Designing a minibinder for the methyltransferase RsmD

A tryptophan on a strand lies at the heart of this binding site, with a second tryptophan nearby and charged side chains all around. The target is the 16S rRNA (guanine(966)-N(2))-methyltransferase RsmD from unclassified Candidatus Omnitrophota, possibly just one domain of it. All structures and outcomes here come from a prediction model, and real binding may differ.

Target sequence: MLVYLMKILTGSLRGRGILFKPNPHLRPTGDKVRKAIFDLLRGEIEGKRVLDLFSGTGALGLEALSNGASWVTFVEANRAQAVKIRQNLAKLGVPEKAWVLRKDVFEAMEYLSRKGEAYDVVFLDPPYGGGLAGRVLEALSQAPFLGQGAFVVLECHKKELIQSPSGRLKAIQTKVYGDTRLVVYR

Starting design: MSSIDDLGFRIMRLANKMSKEERRELMTMFNKAMDMKESNEDTEEVKALEKRIKEMLDKIEKR

This is the structural model for those sequences.
């Protein structure tokens, strides 16, 4: 069984390894992009509740824990990936700071909306194409679980057309790293 | 919706009212119950874990 190792790049767990099983449907966030996200959010993660909507390997949410997030909810529909995220949480010594919600993203957002609890930072790294990023961003812009002043960080292909959402979120920063666009909404 | 998911949500919601020890205890019981449910182990032990989690959360919520 081939197991890839990714490393936490910043924060208190810097240098610690993250294990995952390769999957042709996984596109892990590159090291440069992940570092750039946490540089952009410097000082905004400490003590915050974080939602990682397309968790995959969990790299973004795990990096958030390393940067002082008080809680991370990982959304990951794939059972094997969800189990791996829980194993990495235990391996990193932080199993009590996170919850893995095994649902697709729209089911998860519906569930969280009924609960009304707020998140301060949301990571949105959907598979490229198919308009999925725009659909999820639109739903997030109207979600009752989005806290006052919350940040949403979108990772998408630089050529993908993303319509401005109709709700409360406004793009406040855009950066391009290779073929990847990062957009921060608030 | 699973009742165990509701307990996970409550632990998150009430985390700022918990000691580190309480949080670790709750999450240990929660993760054990999750693993047992994933393995189709529908036992009295799962029900007991869920009950203890609820009892601890109820006390914490009253603070």
């Amino acid at each position: 069984m081939l197991v890839y190792l990714m490393k936490i790049l910043t924060g208190s767990l810097r240098g610690r390894g993250i294990l995952f099983k390769p999957n042709p449907h996984l596109r892990p966030t590159g090291d440069k992009v992940r570092k750039a996200i946490f540089d952009l959010l410097r000082g905004e993660i400490e003590g915050k509740r974080v939602l990682d909507l397309f968790s995959g390997t969990g790299a973004l949410g795990l990096e958030a824990l390393s940067n002082g997030a008080s809680w991370v909810t990982f959304v990951e529909a794939n059972r094997a990936q969800a189990v791996k995220i829980r194993q990495n949480l235990a391996k990193l010594g932080v199993p009590e700071k996170a919850w893995v919600l095994r649902k697709d993203v729209f089911e998860a957002m519906e569930y969280l909306s009924r609960k009304g609890e707020a998140y301060d930072v949301v990571f949105l790294d959907p598979p490229y194409g198919g308009g999925l990023a725009g659909r999820v961003l639109e739903a997030l812009s109207q979600a009752p679980f989005l806290g006052q002043g919350a940040f949403v960080v979108l990772e998408c292909h630089k050529k993908e057309l993303i319509q401005s959402p109709s709700g409360r979120l406004k793009a406040i920063q855009t950066k391009v790293y290779g073929d990847t666009r990062l957009v921060v909404y608030r | 919706m699973s009742s165990i998911d509701d307990l996970g949500f409550r632990i998150m919601r009430l985390a700022n009212k918990m000691s580190k020890e309480e949080r670790r205890e709750l999450m240990t019981m929660f993760n054990k119950a999750m693993d047992m449910k994933e393995s189709n182990e529908d036992t009295e032990e799962v029900k007991a874990l869920e009950k203890r989690i609820k009892e601890m959360l109820d006390k914490i919520e009253k603070r």

The 63-residue binder meets that central tryptophan, target W99, with its first two helices. Each mutant is made from and compared with the template, the best design so far. Substitutions are always in the binder, and the residues they contact belong to the target.

What do A15M and N31F do together? A15, in helix 1, has no lasting contact, and N31, in helix 2, grazes target R86 and P95.

Result: Predicted affinity is far lower, and no reliable binding mode emerges. Both side chains grow, so crowding is a possible cause.

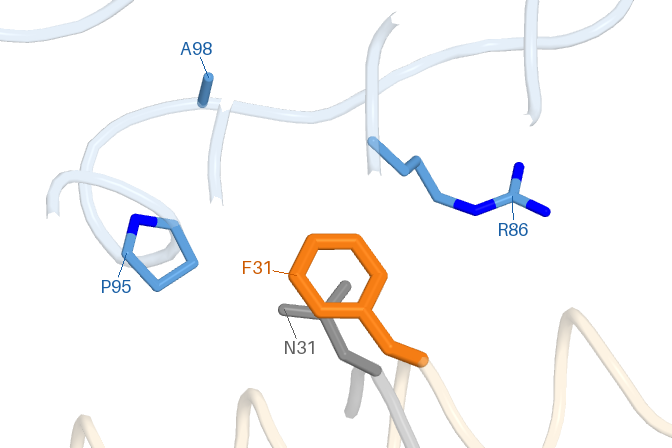
N31F beside target R86, P95 and A98, with the old side chain gray, the new one orange and target residues blue. Dashes in these pictures mark polar contacts in a single prediction; the text counts only contacts that most of the models share.

How does the binder respond to D6F, R13K and R24K? D6 hydrogen-bonds to target Y111 and forms a salt bridge with K115. R13 brushes R49 and E117, and R24 brushes E96.

Result: The predicted effect is strongly negative, leaving the binder's placement uncertain. Both lysines preserve charge, so suspicion falls on D6F, which removes the carboxylate that pairs with K115.

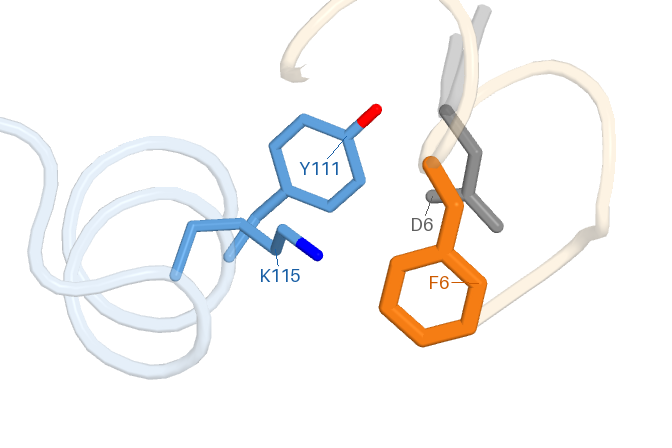
D6F with target Y111 and K115.

What about M1A, F9L and R13E? M1 makes no stable contact, F9 packs against target W99, L112, K115 and E117, and R13 lies at the edge of R49 and E117.

Result: Predicted affinity is lower. L9 rests on W99, Y111 and K115, while E13 brings a negative charge close to E117. Repulsion may contribute, though it cannot be separated from the other changes.

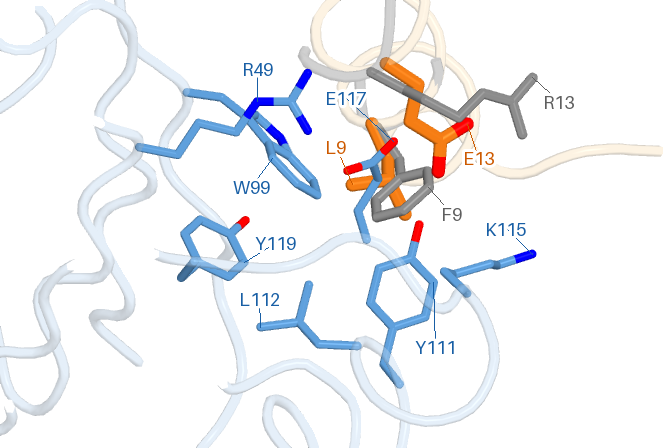
F9L and R13E with target residues including W99, K115 and E117.

What follows from R10E, M34Q and D35E? R10 has no regular partner, M34 skims target V100, and D35 forms a salt bridge with R86.

Result: Predicted affinity is far higher, and this mutant becomes the template. Q34 lies against R86 and hydrogen-bonds to it and to the V100 backbone. E35 keeps the salt bridge and adds packing, while E10 finds no partner. Binder E38 also pairs with R86 now, and binder A15 and M27 reach W71 and W99, respectively. The polar network around R86 probably explains the gain, though no substitution is isolated.

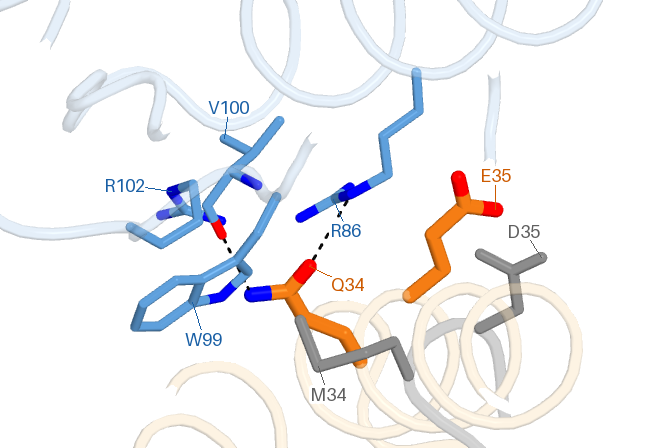
M34Q and D35E with target R86, W99, V100 and R102.

Where do D6G, M27F and E38S lead? D6 holds target Y111 and K115, and M27 lies against W71, E96 and W99. E38 forms salt bridges with R86 and R102 and a backbone hydrogen bond with R79.

Result: The predicted effect is strongly negative, with no dependable complex. Losing an acidic anchor from each helix could account for this, as could the rigid ring at position 27.

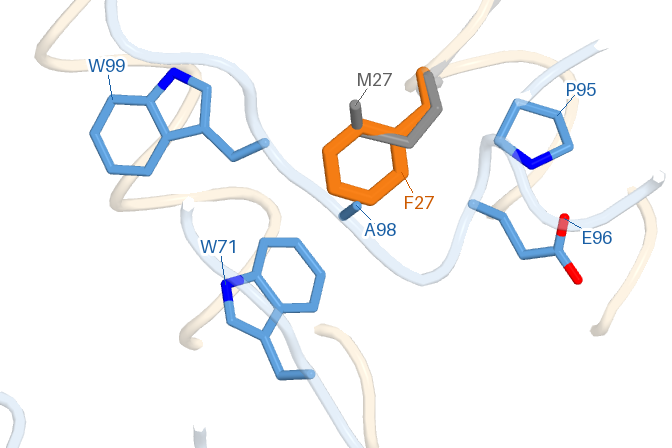
M27F with target W71, E96 and W99.

What happens with R13E, R23L and N31D? R13 rests on target E117 and N31 on R86. R23 lies against W71 and E96 and hydrogen-bonds to the S70 backbone.

Result: Predicted affinity is much lower, and the binder shifts. E13 pairs with K115 but sits near the like-charged E117, D31 pairs with R86, and L23 loses touch with the target. Binder D6 gives up its bridge to K115. The new salt bridges apparently fail to make up for the disturbed fit.

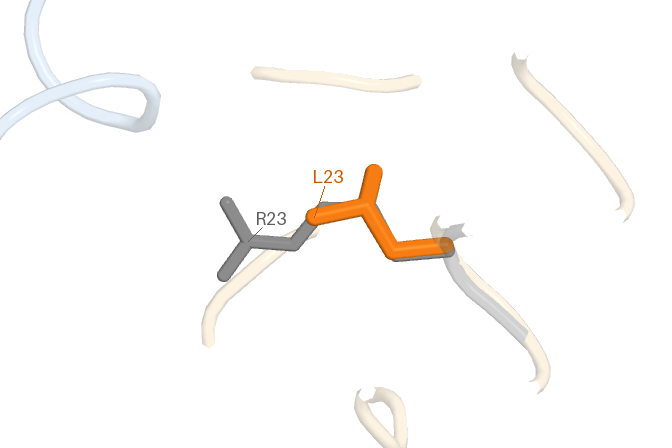
R23L, with the old binder overlaid on the new placement and no target residue near enough to draw.

What comes of F9V and K20S? F9 sits among target W99, L112, K115 and E117, while K20 just reaches E96.

Result: Predicted affinity is essentially unchanged, and the template stays. V9 packs against W99, Y111 and K115, S20 has no lasting contact, and nearby contacts rearrange. Position 9 seems able to do without an aromatic ring, at least alongside K20S.

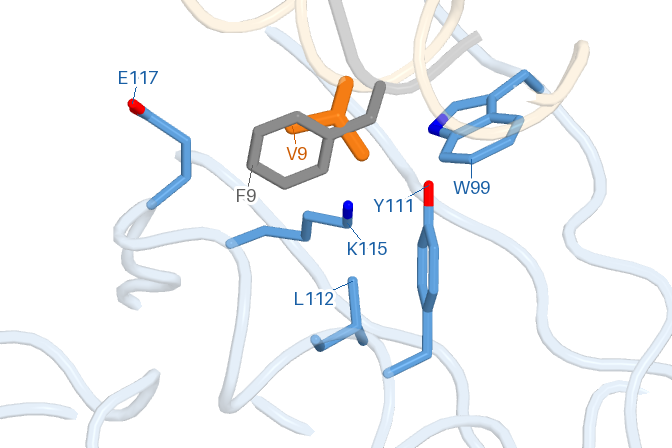
F9V with target W99, Y111, L112, K115 and E117.

How do F9Y, R13Q and R23E fare? F9 contacts the patch around target W99 and L112, R13 leans on E117, and R23 touches S70, W71 and E96.

Result: The predicted effect is heavily negative, and the binder finds no trustworthy position. An acid at position 23 might repel E96, and the tyrosine hydroxyl may suit its patch poorly.

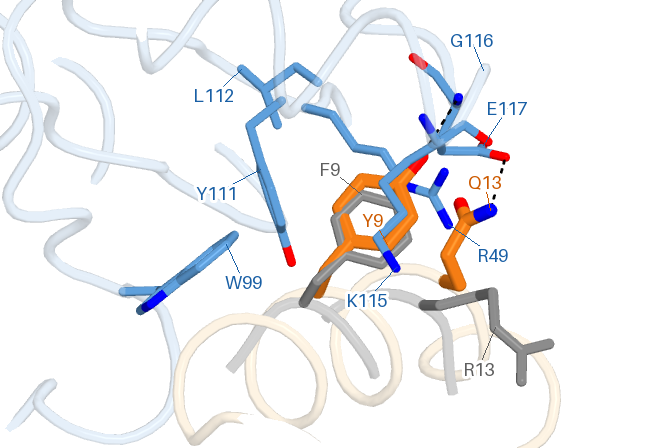
F9Y and R13Q with target residues including W99, L112 and E117.

What is the effect of F9N with E38R? F9 covers target W99 and L112, and E38 pairs with R86 and R102.

Result: Predicted affinity is far lower, without a reliable complex. Asparagine offers little nonpolar surface, and R38 would put a positive charge among target arginines. Either could be responsible.

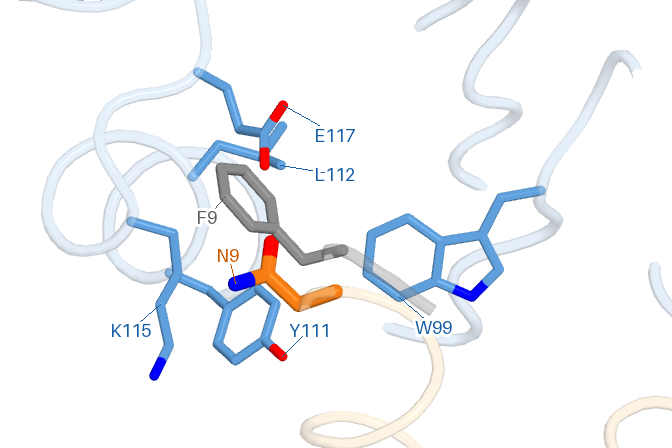
F9N with target W99, L112, K115 and E117.

What do N31D and Q34Y bring? N31 rests against target R86, and Q34 hydrogen-bonds to R86 and the V100 backbone.

Result: The predicted effect is strongly negative. D31 only grazes R86, and Y34 contacts R102 instead, hydrogen-bonding to its backbone. Binder E35 loses its packing on R86, and E38 its salt bridge there. This supports the inference that the R86 network matters.

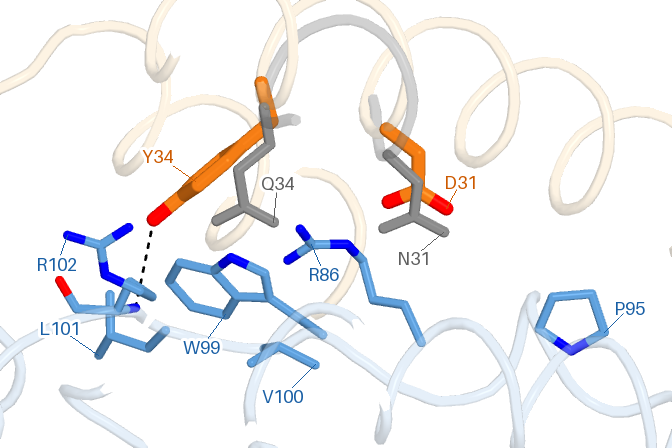
Q34Y and N31D with target R86, V100 and R102.

What about K20R and R23W? K20 lightly touches target E96, while R23 lies along W71 and E96 and bonds to the S70 backbone.

Result: Predicted affinity is much lower, and the binding mode is unresolved. R23W is the likelier cause, since it trades a flexible positive side chain near E96 for a bulky neutral one.

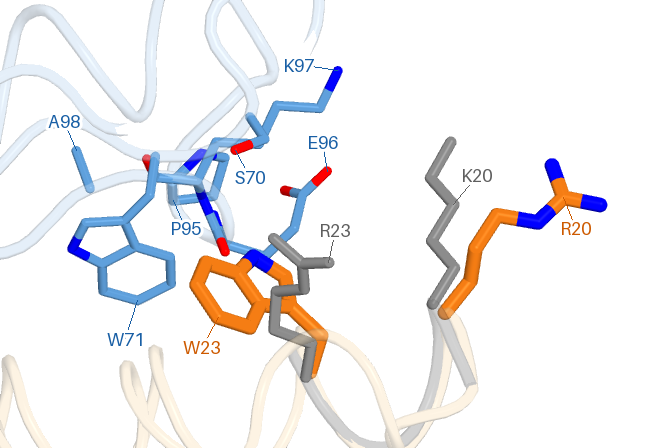
R23W and K20R, overlaid on the template's placement, with target S70, W71 and E96.

How does the design respond to M27A and S39A? M27 packs against target W71, E96 and W99, and S39 hydrogen-bonds to R79.

Result: Predicted affinity is higher, making this the new template. A27 touches only E96, A39 just brushes R79, and binder R23 loses its bond to S70. These losses do not explain the gain, though alanine generally favors helices and might steady helix 2.

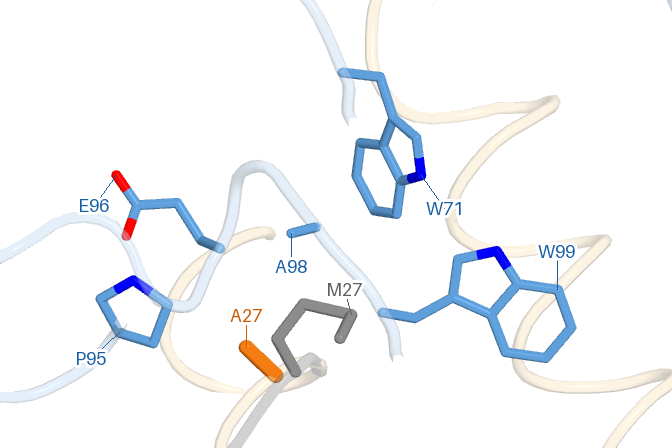
M27A with target W71, E96 and W99.

What follows from N31F, M36L and E50R? N31 now only skims target R86. Neither M36 nor E50, which is in helix 3, has a lasting target contact.

Result: The predicted effect is negative. F31 packs against R86, L89 and P95, while L36 and R50 stay off the interface. The added packing leaves the decline unexplained.

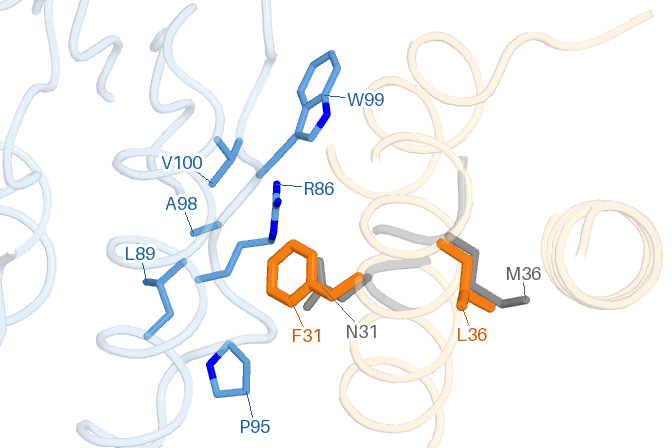
N31F and M36L with target residues including R86, L89 and P95.

What do A15M and N31F do on this template? A15 now rests on target W71, and N31 grazes R86.

Result: Predicted affinity is lower, although this time the pair yields a defined complex. M15 stays on W71, and F31 meets R86, P95 and W99. Binder R23 loses its hydrogen bond to the E96 backbone, perhaps because the extra bulk alters the fit.

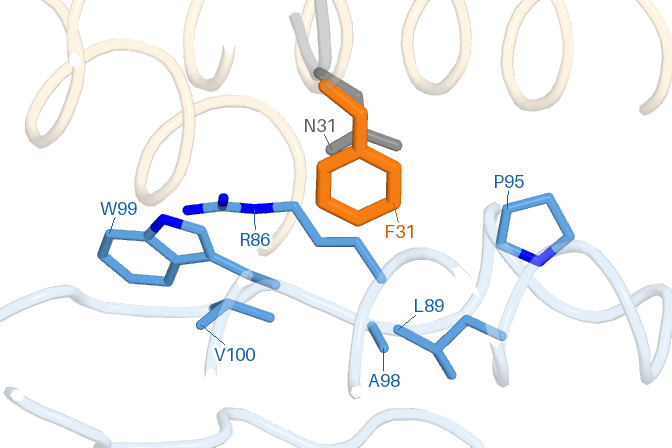
N31F with target R86, P95 and W99.

What happens when T28L accompanies N31F? T28 has no stable contact, and N31 is at the fringe of target R86.

Result: Here too the predicted effect is negative. F31 lies against R86, L89 and P95, binder A27 reaches P95, and L28 finds no partner. The recurring phenylalanine is the likely liability, though it is never tried alone.

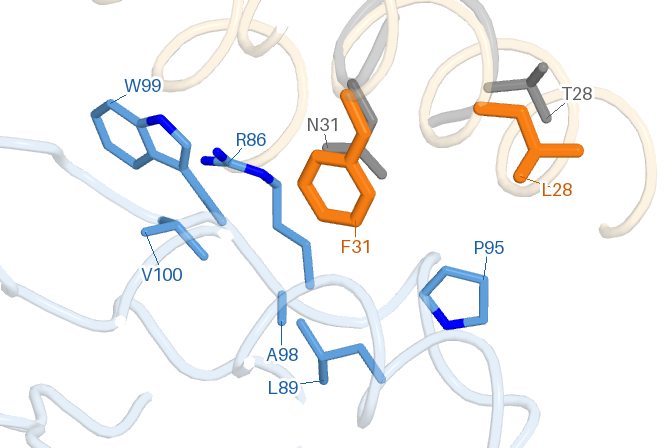
N31F and T28L with target R86, L89 and P95.

And how does N31F fare with K37D? N31 brushes target R86, and K37 has no regular contact.

Result: Predicted affinity is far lower. F31 again meets R86, L89 and P95, and D37 stays clear of the target. Contacts do not explain the steeper drop, but aspartate, a poor helix former, may unsettle helix 2.

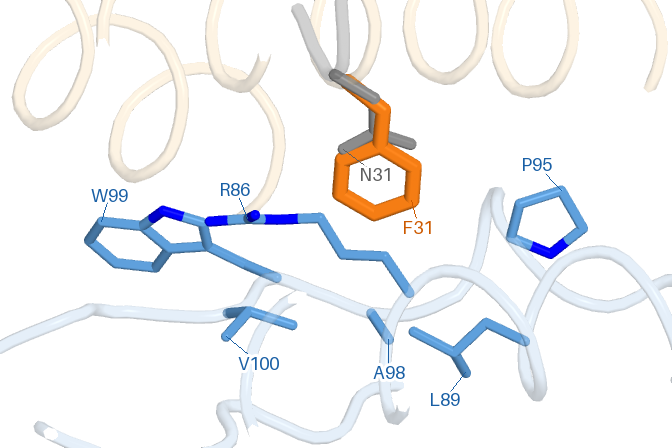
N31F with target R86, L89, P95 and W99.

The best design is the M27A and S39A mutant, which also carries R10E, M34Q and D35E. Its interface is modelled with confidence, and its predicted affinity is far higher than that of the starting design.

Final design: MSSIDDLGFEIMRLANKMSKEERRELATMFNKAQEMKEANEDTEEVKALEKRIKEMLDKIEKR

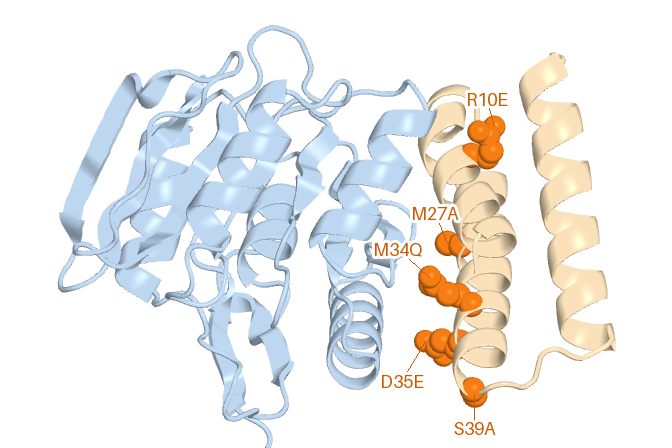
The whole final complex, with the target pale blue, the binder pale orange and side chains that differ from the start as orange spheres.

For this target, the predictions favor a nonpolar center with polar anchors on either side. Binder F9 and F30 cover target W99, with valine apparently acceptable at position 9, while binder I11, M12 and A15 cover target W71. On one side, binder D5 and D6 supply acids for target K103 and K115 and hydrogen bonds for Y111. On the other, binder Q34, E35 and E38 surround target R86, with Q34 also reaching the V100 backbone and E38 pairing with R102. Arginines at binder positions 13 and 23 suit target E117 and E96, and alanines serve well together at 27 and 39.

The predictions disfavor removing the acids at binder positions 6 and 38, placing acids at 13 or 23, polar side chains at 9, and aromatic rings at 23, 27, 31 or 34. These lessons come from combined substitutions, so each is tentative. Overall, the favored designs match the target's charges and hydrogen-bonding groups without adding bulk.